The nanobody covers a mostly helical patch on the SUF system FeS assembly protein from Deinococcus, where the target's N-terminus and first helix lie beside a stretch of loop and short helix from much later in the chain. The surface mixes leucine, isoleucine, valine and proline with several aspartates.

Target sequence: MLPEALARQIITDHSQHPRGRGEIAGVPHATRENPGCGDQVTVWARVEGGRLLEVRFTGRGCAISQASASLMTQALAGKGLEEARALAARYRAMVMGEAPPDPALGDLVALGGVSRLHARRKCALLAWQALEAALAGPHE

Starting nanobody: QVQLQESGGGLVQPGGSLRLSCAASGTTYGLAFMGWYRQAPGKERELVASILSSGSTIYAESVEGRFTISRDNVKNTLYLQMNSLKPEDTAMYYCRDFFTESWGQGTQVTVSS

Modelled complex:
């Protein structure tokens, strides 16, 4: 389990220096909002040959929502879609307190403490819900 | 399960350099989240450097620019390169695996003229 101070530093770094911030022209994208907090995240997903080659995001919100989006782009780039879905499910289970942090999550374990902050769980899942929506496009 | 053994400490003059090593055995995921702590006499153990699963590094303000953490996942060894050493860097240095919460036994660094 990461020390709280280290987890906080990781969250702060990703919220202030996001990886994967930006748009991708010509690919599926979707926006999700958390009306209670004013969080808004849009995610672009470039998929080729069943692989998630690039993920980018834009938006605004609390440090947790922005750090989660940044960590997501870092974690999922280059993964096959099935592997990406498995990682997303594992991340959601950690955030919801249904499973402990798992080394397979990599740097995402920095958000493990969110499970004790019920009001922040939506913030931590927002970018992942936007990605799911972007990937749920009808086809091919 | 994970066993950690530090080495490389010693006595150096101010301004000198040392390279600490931490040999790890029994890892399932390699050296995914590792850190170096130090404990000076009469003080609490403090985290001075961390290396994350991504390879990102984080340093305490007191050592930033002077210390460098790195790892070699082939050799299962964590390193701390310490340059421009000061008397206040005198401490017992420990490596830690954050996932298993394992500690090494420590290696003493003494910076003294």
């Amino acid at each position: 389990m990461l020390p709280e101070a280290l987890a906080r530093q990781i969250i702060t770094d990703h919220s202030q220096h996001p990886r994967g911030r930006g748009e991708i022209a010509g690919v599926p994208h979707a926006t999700r909002e958390n009306p209670g907090c004013g969080d808004q995240v849009t995610v672009w997903a470039r998929v080729e040959g069943g692989r998630l080659l690039e993920v980018r995001f834009t938006g605004r919100g609390c440090a947790i929502s922005q750090a989660s989006a940044s960590l997501m782009t870092q974690a999922l780039a280059g993964k096959g879609l099935e592997e990406a879905r498995a990682l997303a499910a594992r991340y959601r289970a950690m955030v919801m307190g249904e499973a402990p942090p798992d080394p397979a999550l990599g740097d995402l374990v920095a958000l493990g403490g969110v499970s004790r902050l019920h009001a922040r769980r939506k913030c931590a899942l927002l970018a992942w819900q936007a990605l799911e929506a972007a990937l749920a496009g009808p086809h091919e | 399960q994970v066993q950690l053994q530090e080495s490389g400490g010693g006595l150096v003059q101010p301004g000198g350099s040392l390279r600490l090593s931490c040999a790890a055995s029994g890892t399932t995921y390699g050296l995914a989240f590792m850190g170096w702590y130090r404990q000076a006499p009469g003080k609490e153990r403090e985290l001075v450097a961390s290396i994350l699963s991504s390879g990102s590094t984080i340093y305490a303000e007191s050592v930033e620019g002077r210390f460098t953490i790195s790892r070699d996942n082939v050799k299962n060894t964590l390193y701390l390169q310490m340059n421009s050493l000061k008397p206040e860097d005198t401490a017992m240095y420990y490596c830690r695996d954050f996932f298993t919460e394992s500690w090494g036994q420590g290696t003493q660094v003494t910076v003294s003229s």

All structures and effects on binding described here come from computation, not experiment. Residues are numbered sequentially along each chain rather than by an antibody scheme.

In the starting model, the nanobody's Phe33, Phe98 and Phe99 cover largely nonpolar parts of the patch, while CDR2 reaches from the target's first helix to its Asp107. Each mutant is compared with its parent, the best design up to that point.

## Mutant 1: Ser54Gly

Ser54Gly is a far poorer predicted binder than the starting design. In CDR2, Ser54 makes backbone and side-chain hydrogen bonds to target Asp107, whereas the glycine mutant cannot be placed reliably on the target. Losing the hydroxyl and loosening the loop could both contribute.

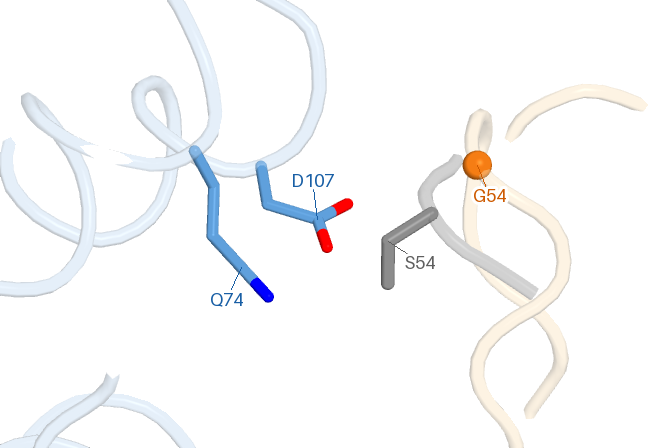
Ser54Gly beside target Gln74 and Asp107, with the old side chain in gray, the new residue in orange and target residues in blue. In every panel, a dashed line is a polar contact in that particular model; a bond that most other predictions lack is treated as absent in the text.

## Mutant 2: Ser53Thr/Ile58Ser

Ser53Thr/Ile58Ser, both in CDR2, scores far below the parent. Thr53 keeps the serine's contacts with target Gly106 and Asp107 and adds a hydrogen bond to the aspartate. Ser58, however, only grazes target Leu6 and Gln9, against which isoleucine packs, and binder Ser50 loses Leu6. Lost packing on the helix is a plausible cause, though the mutations are not tested separately.

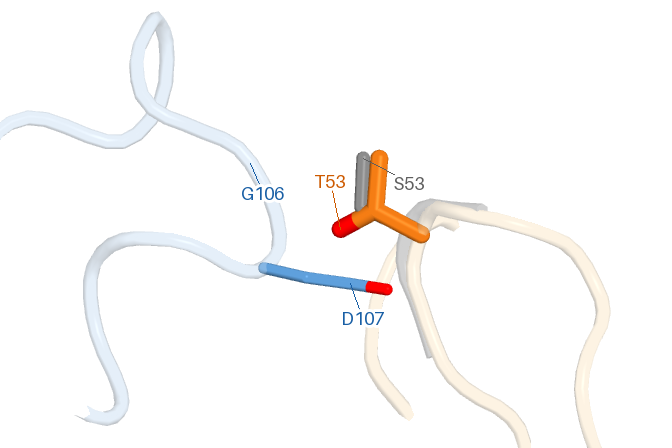
Ser53Thr with target Gly106 and Asp107.

## Mutant 3: Leu52Asn

With Leu52Asn, predicted binding is sharply reduced. This CDR2 leucine lies against target Ile10 and Asp107. Asparagine hydrogen-bonds to the aspartate but gives up Ile10, and binder Ser50 again loses target Leu6. The polar bond apparently cannot replace the hydrophobic contact.

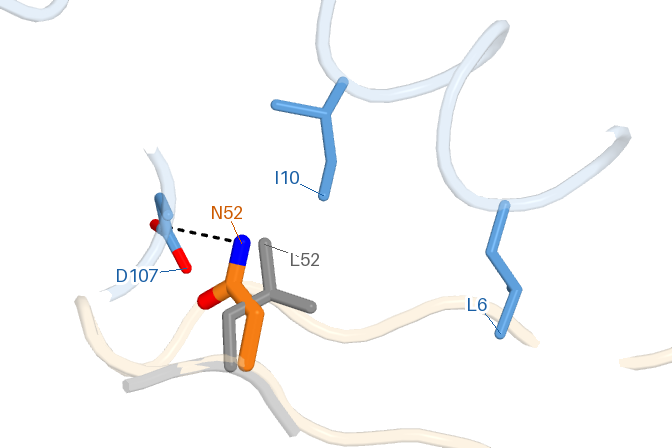
Leu52Asn among target Leu6, Ile10 and Asp107.

## Mutant 4: Leu52Thr/Phe99Trp

Leu52Thr/Phe99Trp is predicted to destabilize the complex. Thr52 retains target Ile10 and trades packing on Asp107 for a hydrogen bond. In CDR3, Trp99 keeps target Pro103 and Val109 but loses Asp102. Binder Ser50 and Phe98 also part from target Leu6 and Leu2, respectively. Packing thins in several places, and either mutation could be responsible.

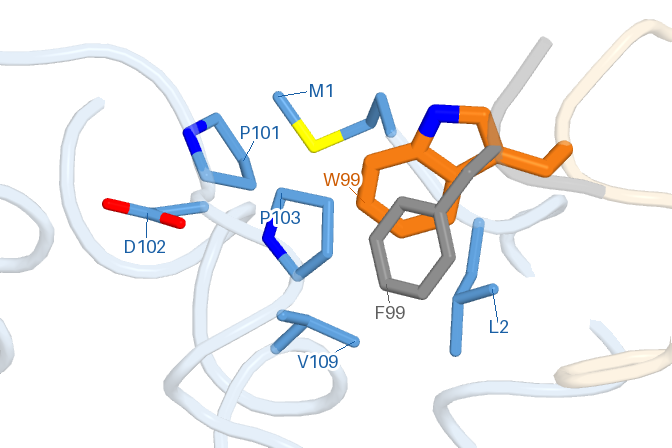
Phe99Trp with nearby target residues, including Asp102, Pro103 and Val109.

## Mutant 5: Ser54Met

Ser54Met scores far below the parent, and the model finds no dependable binding mode. Methionine is longer than serine and has no hydroxyl to offer target Asp107, so it probably suits this polar spot badly.

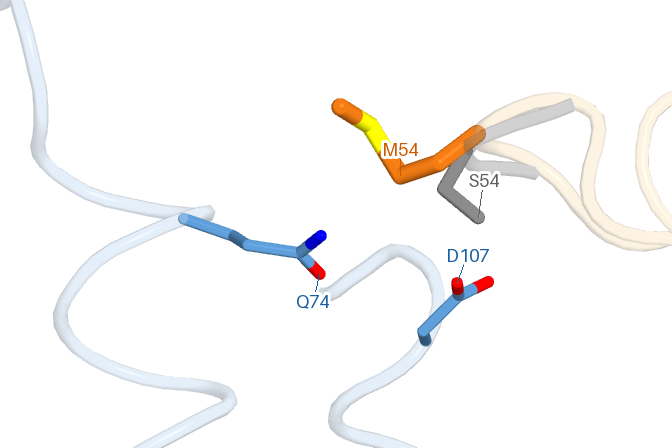
Ser54Met near target Gln74 and Asp107.

## Mutant 6: Phe33Thr/Ser53Phe

Phe33Thr/Ser53Phe is a much poorer predicted binder, with an uncertain position on the target. In the parent, Phe33 of CDR1 spans target Leu2, Gly106, Asp107 and Val109, and Ser53 fits against Gly106. The pair may strip a ring from a broad contact while forcing another into a tight space, but their effects cannot be separated.

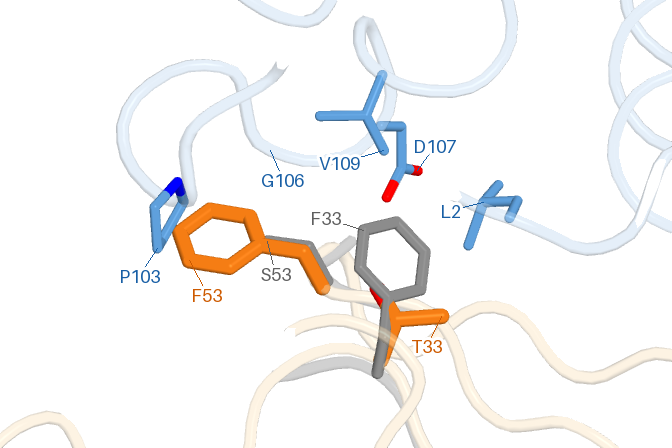
Phe33Thr/Ser53Phe with target Leu2, Pro103, Gly106, Asp107 and Val109.

## Mutant 7: Ile58Phe/Phe98Tyr

Ile58Phe/Phe98Tyr improves predicted binding and replaces the starting design as the parent. Phe58 keeps target Leu6 and Gln9 and extends along the helix to Ile10 and Asp13. Tyr98, in CDR3, meets target Leu2, Pro3 and Leu6 just as phenylalanine does. The wider reach of Phe58 is the visible difference, although neither mutation is tested alone and both may contribute.

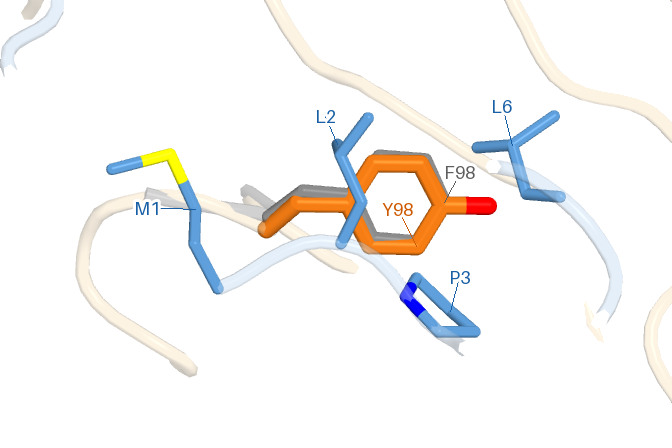
Phe98Tyr with target Met1, Leu2, Pro3 and Leu6.

## Mutant 8: Ser56Ile

Ser56Ile scores far below the new parent. Ser56 of CDR2 only brushes target Arg19 and Asp107, and isoleucine is similarly peripheral, adding a glancing contact with target His14. Binder Phe33 and Leu52 even gain packing, so the contacts do not explain the drop. A greasy, branched side chain may suit neither the loop nor its polar surroundings.

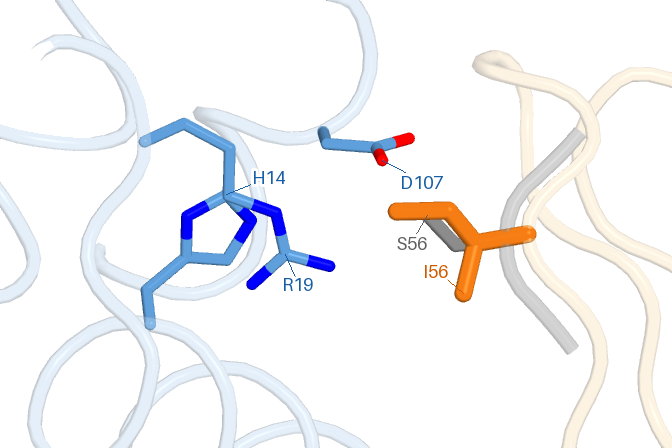
Ser56Ile near target His14, Arg19 and Asp107.

## Mutant 9: Leu52Tyr

Leu52Tyr is predicted to destabilize the complex severely. No trustworthy arrangement emerges, which suggests that the space leucine fills against target Ile10 and Asp107 cannot take a phenol ring.

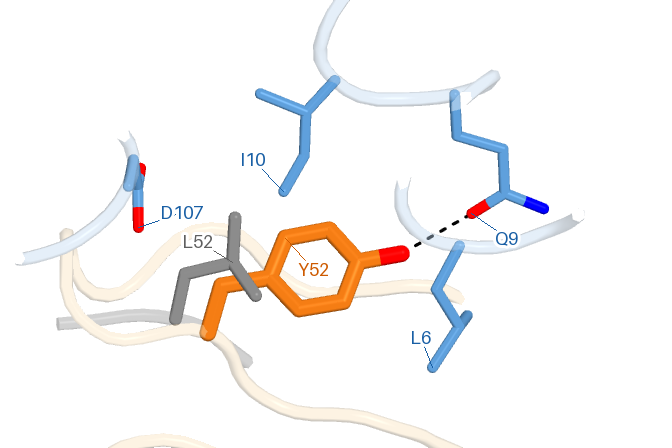
Leu52Tyr with target Leu6, Gln9, Ile10 and Asp107.

## Mutant 10: Ser54Gly

Ser54Gly, now made alongside the parent's Phe58 and Tyr98, again greatly reduces predicted binding. This time the model can be read: Gly54 loses the hydrogen bonds to target Asp107, binder Ser53 lets go of target Gly106 and Asp107, and binder Phe58 slips off target Asp13. The serine seems to hold the neighbouring parts of CDR2 in place.

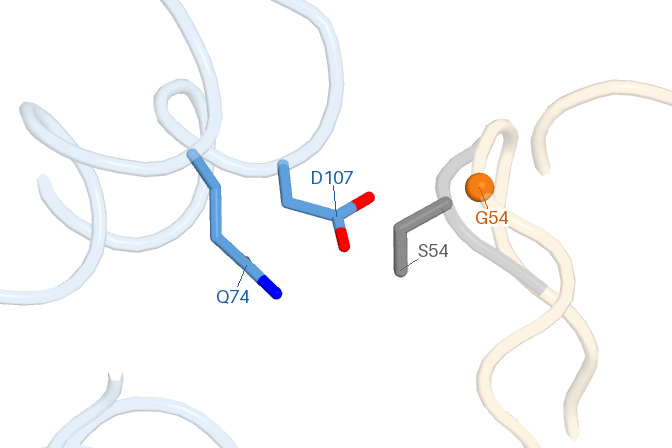
Ser54Gly with target Gln74 and Asp107.

## Mutant 11: Phe99Ile

Phe99Ile is a better predicted binder and is carried forward. In its parent, Phe99 rests on target Met1 and Pro103. Isoleucine keeps only the proline, while binder Phe33 picks up Met1. The smaller side chain may let the N-terminus settle against Phe33, though the contacts show a rearrangement more than a clear gain.

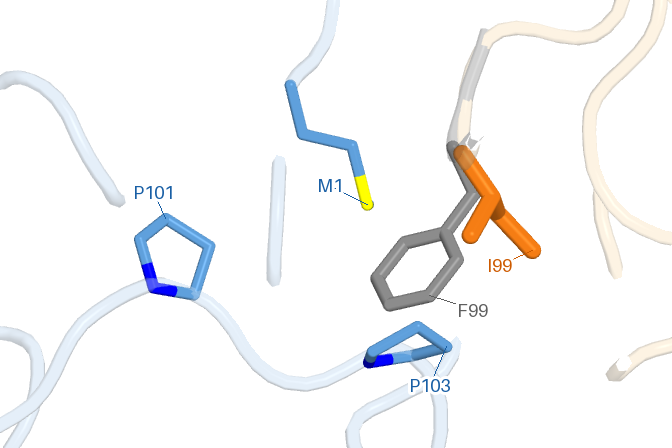
Phe99Ile with target Met1, Pro101 and Pro103.

## Mutant 12: Ser50Ile/Ser54Arg

Ser50Ile/Ser54Arg scores far below the Ile99 parent and has no reliable docking geometry. Both mutations enlarge small CDR2 residues, Ser50 against target Leu6 and Ser54 at target Asp107. Arginine could in principle pair with the aspartate, but it may be too long for a site that serine already reaches. Crowding by Ile50 is also possible.

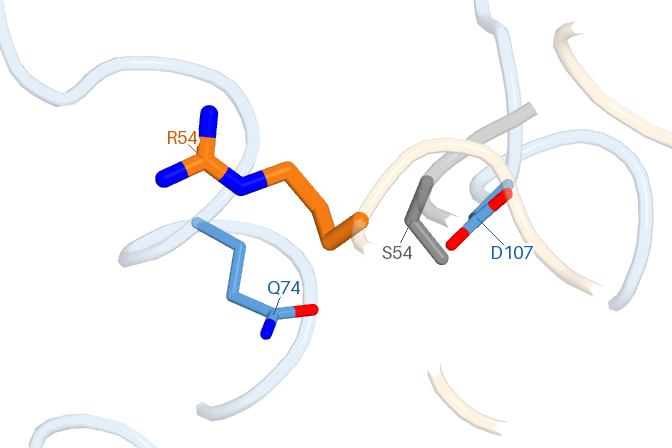
Ser54Arg near target Gln74 and Asp107.

## Mutant 13: Leu52Phe

Predicted binding falls steeply with Leu52Phe. As with tyrosine, leucine's fit against target Ile10 and Asp107 gives way to an ill-defined complex. Since phenylalanine has no hydroxyl, the bulk of the ring is the likelier problem in both cases.

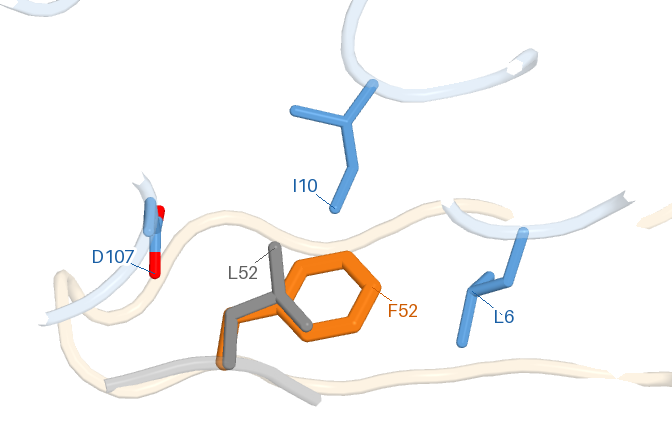
Leu52Phe among target Leu6, Ile10 and Asp107.

## Mutant 14: Ser54Lys/Ile99Trp

Ser54Lys/Ile99Trp is a far poorer predicted binder, too uncertain in placement for contacts to be assigned. It removes the hydroxyl that bonds to target Asp107 and puts a large ring where isoleucine meets target Pro103. The earlier single mutations of Ser54 make lysine a suspect, without clearing tryptophan.

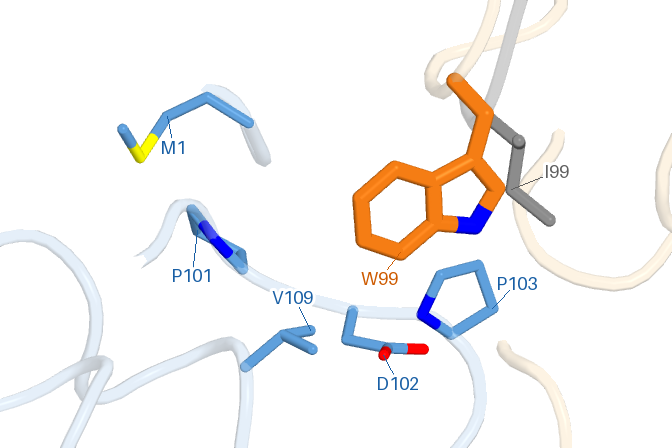
Ile99Trp with target Met1, Pro101, Asp102, Pro103 and Val109.

## Mutant 15: Ser53Gly

Ser53Gly is predicted to destabilize the complex strongly. Packing against target Gly106 disappears, leaving only a faint touch on Asp107. Binder Ser54 also loses its backbone hydrogen bond to that aspartate, and binder Phe33 loses target Met1. Glycine probably makes the loop too flexible to present Ser54 well.

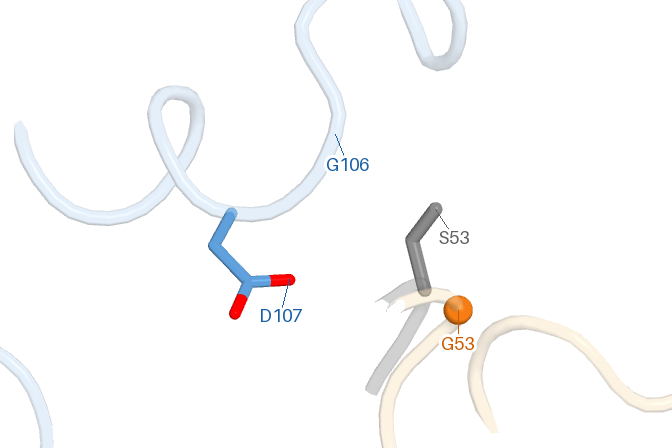
Ser53Gly beside target Gly106 and Asp107.

## Mutant 16: Ile99Met

Ile99Met scores below the parent. Methionine keeps target Pro103 and reaches Met1, but binder Phe33 loses Met1 in turn, and binder Tyr59 loses a backbone hydrogen bond to target Gln9. As with phenylalanine here, a longer side chain may compete with Phe33 for the target's N-terminus.

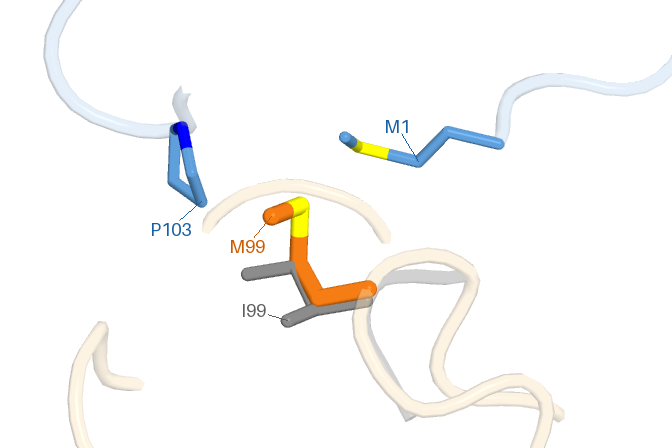
Ile99Met with target Met1 and Pro103.

## The best design and what the target favors

The best design is mutant 11, which carries Ile58Phe/Phe98Tyr/Phe99Ile. It is a far better predicted binder than the starting nanobody, and its interface is modelled with confidence.

Final sequence: QVQLQESGGGLVQPGGSLRLSCAASGTTYGLAFMGWYRQAPGKERELVASILSSGSTFYAESVEGRFTISRDNVKNTLYLQMNSLKPEDTAMYYCRDYITESWGQGTQVTVSS

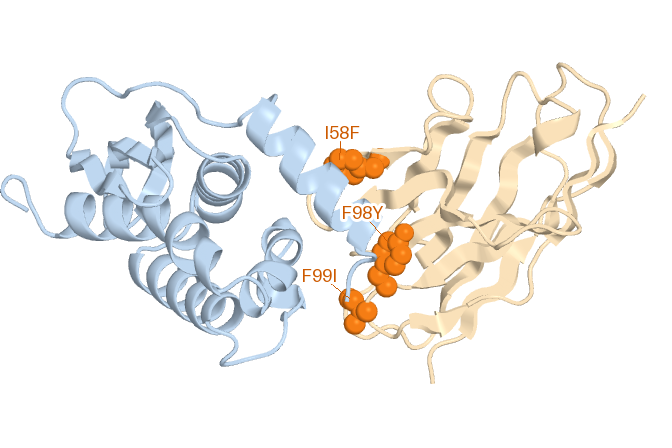
The whole final complex, with the target in pale blue, the nanobody in pale orange and the side chains of Ile58Phe/Phe98Tyr/Phe99Ile as orange spheres.

The predictions favor a compact polar anchor on target Asp107, flanked by closely fitted hydrophobic packing. Binder Ser54 supplies the hydrogen bonds, Ser53 supports it against target Gly106, and Leu52 provides a medium-sized aliphatic side chain between target Ile10 and Asp107.

Along the target's first helix and N-terminus, they favor the binder's aromatic Phe58 and Tyr98, taken as a pair, and at target Pro103 they prefer Ile99 to phenylalanine or methionine. Binder Phe33 bridges the two parts of the patch and Ser50 sits against target Leu6. Both seem worth keeping, though each is changed only in a double mutant.

The changes to avoid in the binder, on these predictions, are glycine at 53 or 54, long side chains at 54, an aromatic ring or asparagine at 52, and isoleucine at 56. An extra hydrogen bond to target Asp107 is not expected to pay when it comes with a loss of nonpolar packing.